# Mutating a minibinder against Leptospirillum peroxiredoxin

The target was a peroxiredoxin from Leptospirillum.

Target sequence: MKMAIIATQGSHTALINLLTTVMAGAVSEISVRVLFRDEALFRLERKRAKTIVLSEIFGTEHSSIRHQLDEMKLLDLPGLLQNAKSQGDVRLYACSSSMAIFSMEKKDLVDGIDDVRGMTSFLLDEVLEAQTVLCF

Starting binder sequence: SEQLILAYFLSPAGLQDAIYEAIYYVEQSEGLDEEREQLKDLLAYSRGSDDTREIARRLIPILRAIIAKVKDPEIKRRLEKMLEYLEKSYPNQ

All structures and binding effects described here were predicted computationally rather than measured.

## R78Y

R78Y, in binder helix 5, greatly reduced predicted binding relative to the starting design, the first reference. The arginine had rested against target R117 despite their like charges. Tyrosine hydrogen-bonded to R117 and also touched target S121 and D125. These apparently favorable contacts did not explain the loss, and R78 stayed.

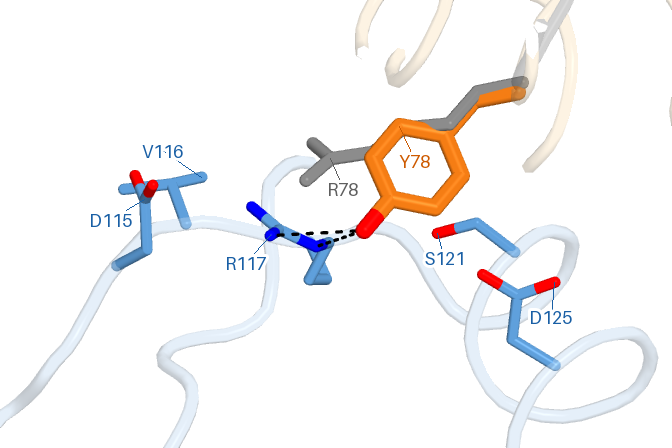
Binder R78Y near target D115, R117, S121 and D125, with the old side chain gray, the new one orange and target residues blue. The close-ups each come from a single predicted structure, whose polar contacts are dashed; some don't hold up in repeat predictions, and the text doesn't count them.

## Y24G+Y85L

Predicted binding was much weaker with Y24G+Y85L, and neither mutation was kept. Binder Y24 had covered target S96 and V116, while binder Y85 lay against target L124. The mutant could not be placed reliably on the target. Glycine may have destabilized helix 2, or leucine may have covered L124 less well, but the effects could not be separated.

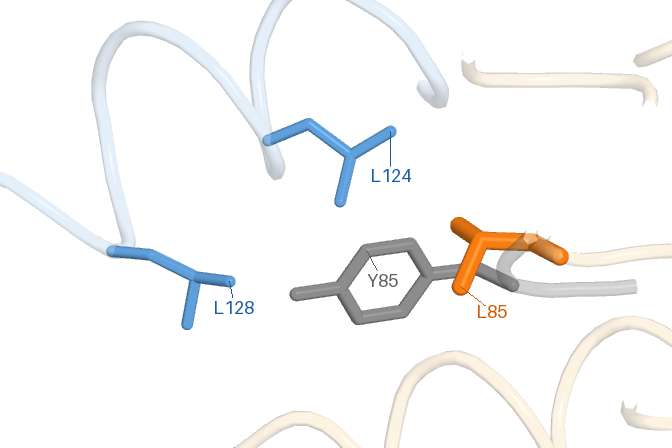
Binder Y85L beside target L124 and L128.

## A18R+K81L

A18R+K81L was predicted to be strongly deleterious and was dropped. Leucine still touched target L124 but lost the lysine's hydrogen bond to that backbone and its salt bridge with target D125. Arginine pressed against target T120, which alanine had only grazed, and binder D17 traded its bonds with target R37 and S97 for bonds with M119 and T120. Either disturbance could have been costly.

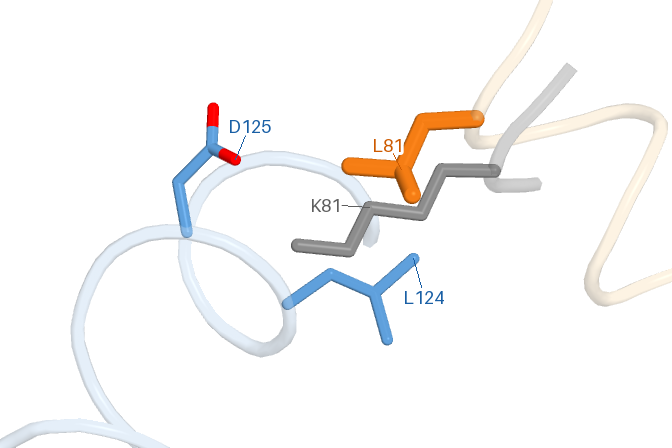
Binder K81L with target L124 and D125.

## D17E

Predicted affinity increased with D17E in helix 2, and this mutant became the reference. Glutamate preserved the salt bridge with target R37, the hydrogen bond to S97 and the contact with M119. Meanwhile, binder Y8 gained packing and hydrogen bonds with target T120. The longer acid may have let helix 1 settle against the target without sacrificing the existing polar contacts.

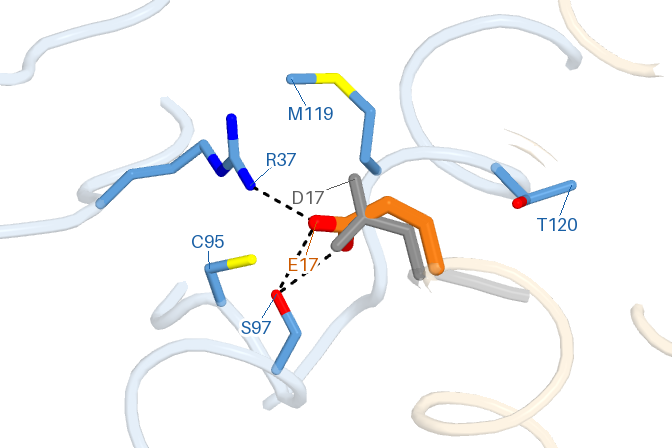
Binder D17E among target R37, S97, M119 and T120.

## S1F

S1F, at the binder's N-terminus, reduced predicted binding and was discarded. Like serine, phenylalanine only brushed target L128, so its hydrophobic ring probably remained exposed. Binder E21 and R78 gained contacts, which left no clear structural explanation for the decline.

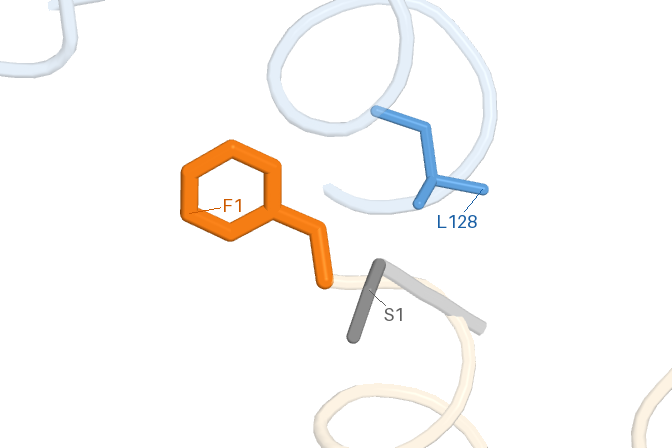
Binder S1F near target L128.

## Q28N

Predicted binding was unchanged by Q28N in helix 2. Neither amide made lasting contact with the target, which plausibly explained the tolerance. Binder E21 gained a hydrogen bond to the target G118 backbone without evident benefit, and the reference kept Q28.

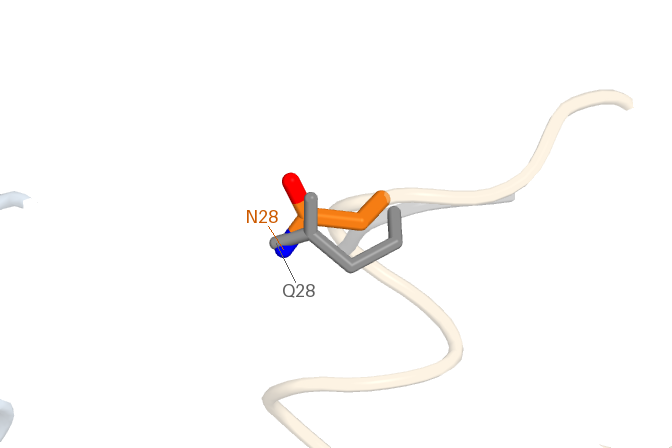
Binder Q28N, with no target residue close enough to show.

## V26A+Y85W

V26A+Y85W improved predicted binding, and both mutations entered the reference. Binder position 26 stayed out of the interface, while tryptophan lay against target L124 as tyrosine had. Elsewhere, binder A18 gained packing and a backbone hydrogen bond with target T120, and binder E21 bonded to the target G118 backbone. The larger ring may have covered L124 better, or alanine may have let helix 2 shift; neither was tested alone.

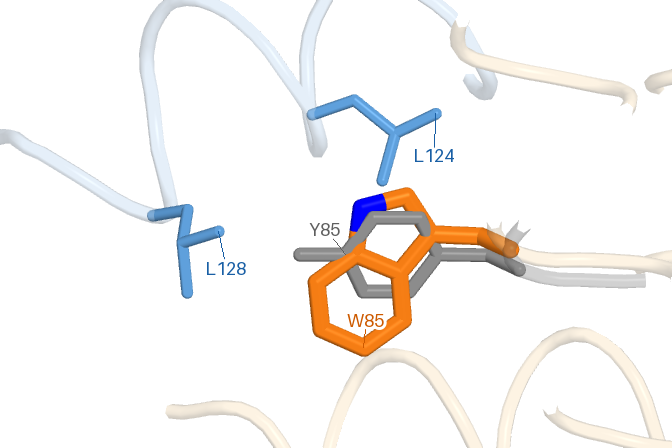
Binder Y85W beside target L124 and L128.

## K81R+S89A

With K81R+S89A, predicted affinity decreased, so the reference stood. Arginine reproduced the lysine's contacts with target L124 and D125, and binder position 89 had no stable partner on the target before or after. However, packing was lost between binder I5 and target L123, and between binder A18 and target T120, suggesting an indirect change in fit.

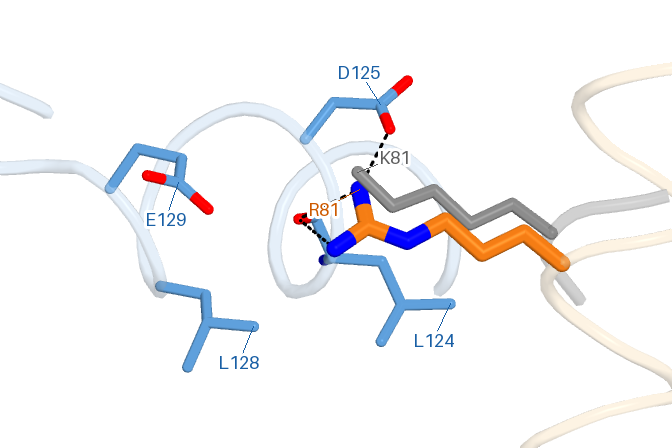
Binder K81R with target L124, D125, L128 and E129.

## I5L+R77K

I5L+R77K gave weaker predicted binding and was not retained. Leucine maintained helix 1's contact with target L123 and L124 and also reached L128. Lysine escaped the arginine's proximity to positively charged target R117 but lost the salt bridge with D125. That loss was a plausible cause, although binder E21 also lost its bond to the target T120 backbone, and I5L could have contributed.

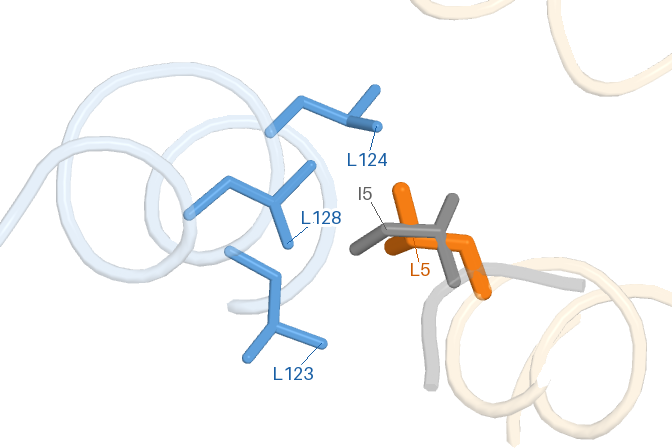
Binder I5L against target L123, L124 and L128.

## L4F+R78Y

The pair L4F+R78Y was predicted to be deleterious and was dropped. Phenylalanine reached target L123, but binder I5 lost its contact there. In this reference, binder R78 formed a salt bridge with target D115, which tyrosine could not make. Its hydrogen bond to target R117 and added contact with D125 may have been inadequate compensation.

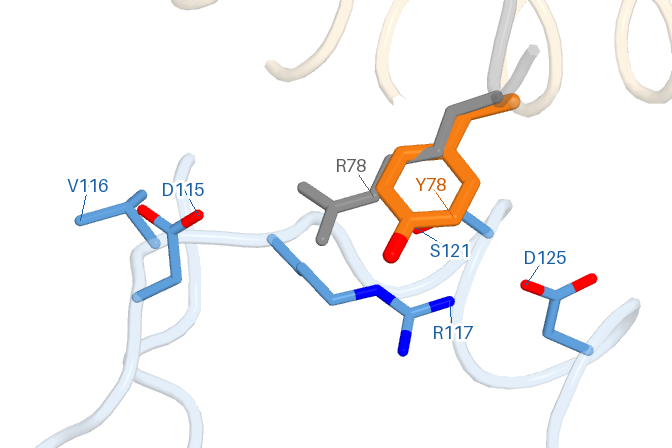
Binder R78Y among target D115, R117, S121 and D125.

## R78K

Predicted binding was reduced by R78K, and arginine stayed. Lysine still lay against target R117 and S121, keeping the like-charge proximity while losing the salt bridge with D115. Binder A18 also lost its hold on target T120. Positive charge alone seemed insufficient here, perhaps because reaching D115 required arginine's longer side chain and broad guanidinium group.

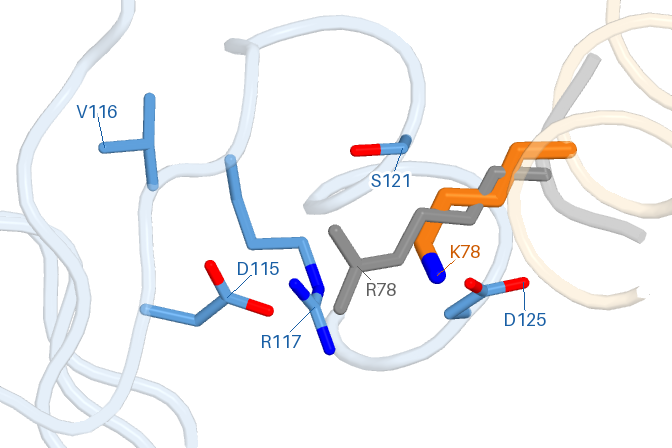
Binder R78K near target D115, R117, S121 and D125.

## A18T

A18T in helix 2 was predicted to be beneficial and was carried into the reference. Threonine retained the alanine's backbone hydrogen bond and packing with target T120 and added a side-chain hydrogen bond to it. With no other contacts changing, the likely source of the gain was a hydroxyl group on a side chain small enough to fit.

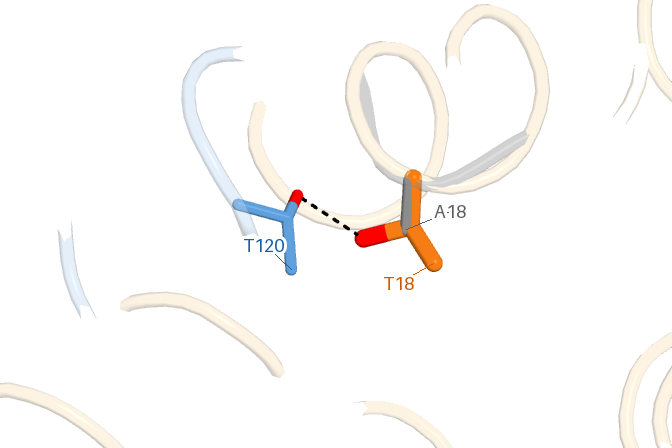
Binder A18T beside target T120.

## Y24N

Y24N left predicted binding essentially unchanged, and the reference kept tyrosine. Asparagine still touched target S96 and V116 and added a hydrogen bond to the V116 backbone. That bond may have offset the smaller packing surface, so an aromatic ring appeared dispensable here.

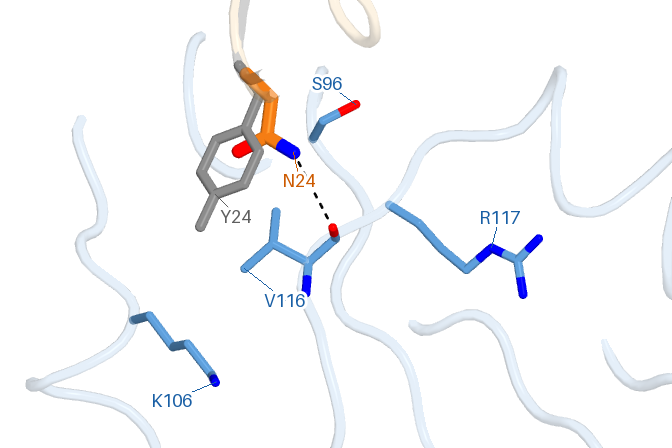
Binder Y24N with target S96, K106, V116 and R117.

## M82I

M82I in helix 5 was predicted to be neutral and was not adopted. Methionine and isoleucine both rested on target T120, suggesting that either hydrophobic shape could supply this contact.

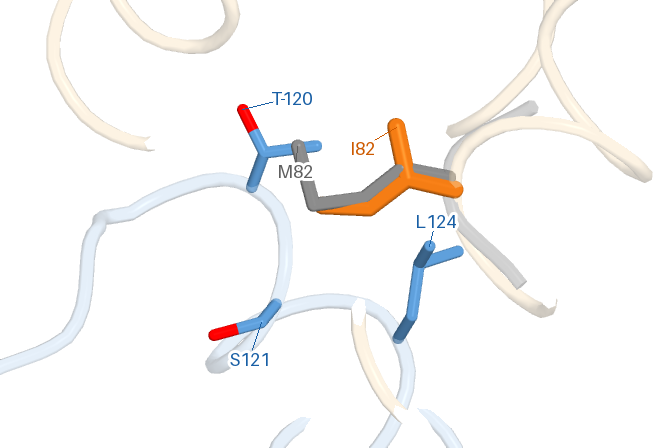
Binder M82I near target T120, S121 and L124.

## L4F+E21K

Predicted affinity decreased sharply with L4F+E21K, which was rejected. No dependable bound arrangement emerged. In the reference, binder L4 made no persistent target contact, whereas binder E21 hydrogen-bonded to the backbones of target G118 and S121 and to the S121 side chain. Lysine cannot accept hydrogen bonds as a carboxylate does, making E21K the likelier cause, though it was not isolated.

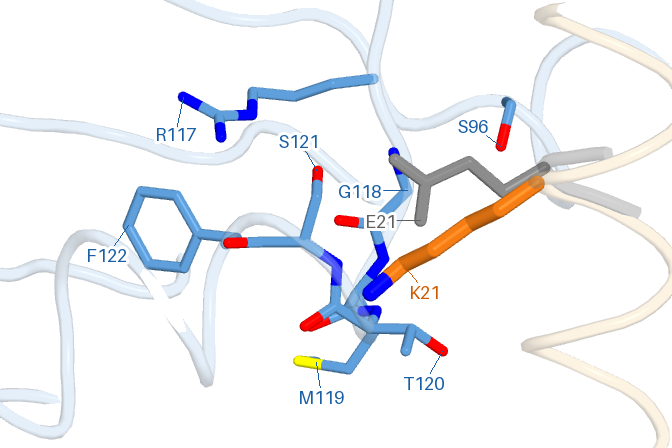
Binder E21K, laid onto the earlier design's pose, near target G118, M119, T120 and S121.

## K81R

On its own, K81R left predicted binding about the same, and lysine was retained. Arginine preserved the contacts with target L124 and D125 and added a salt bridge with E129, without evident gain. This pointed toward S89A or the combination in the earlier K81R+S89A loss, although the reference had since acquired A18T.

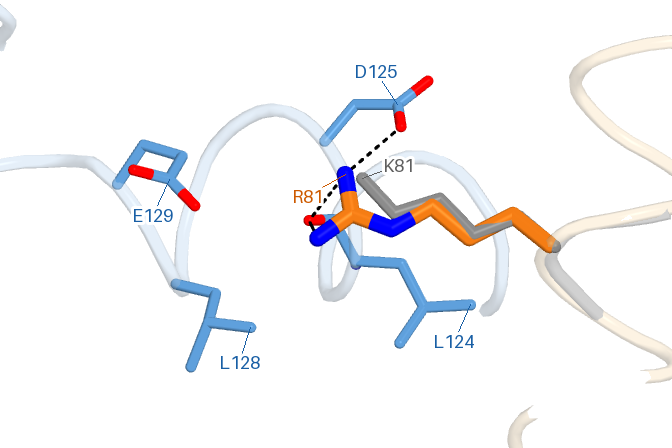
Binder K81R beside target L124, D125, L128 and E129.

## The final design

The best design was D17E+A18T+V26A+Y85W, with much stronger predicted binding than the start and a confidently modelled interface.

Final binder sequence: SEQLILAYFLSPAGLQETIYEAIYYAEQSEGLDEEREQLKDLLAYSRGSDDTREIARRLIPILRAIIAKVKDPEIKRRLEKMLEWLEKSYPNQ

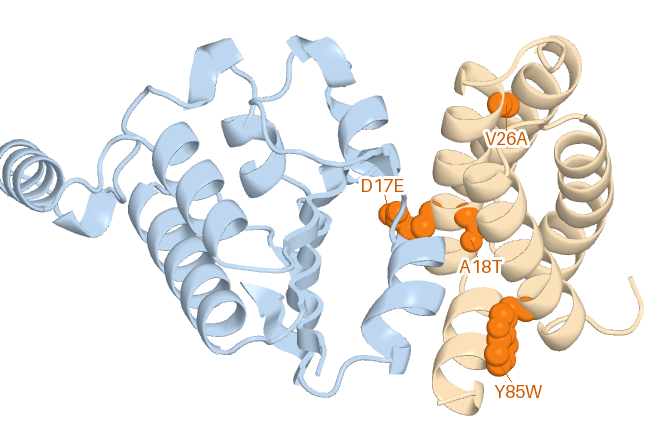
The final complex, with the target pale blue, the binder pale orange and the side chains of D17E+A18T+V26A+Y85W as orange spheres.

## What this target wants from a binder

The predictions favored a polar network around target G118 to S121, bordered by hydrophobic packing. On binder helix 2, that meant glutamate at 17 for target R37 and S97, a small hydroxyl-bearing residue at 18 for T120, and a carboxylate at 21 for G118 and S121. Binder Y20 covered target S97, A100 and I101, while binder position 24 accepted tyrosine or asparagine.

Hydrophobic and aromatic binder residues I5, Y8, F9, M82 and W85 covered target M119, T120, L123 and L124, with isoleucine tolerated at 82. On helix 5, the predictions favored arginine at 78 for target D115, and arginine at 77 plus lysine or arginine at 81 for target D125.

The predictions argued against tyrosine or lysine at binder position 78 and phenylalanine at the N-terminus. A18R, E21K, Y24G, K81L and Y85L also warranted caution, although their large predicted losses came only from double mutants.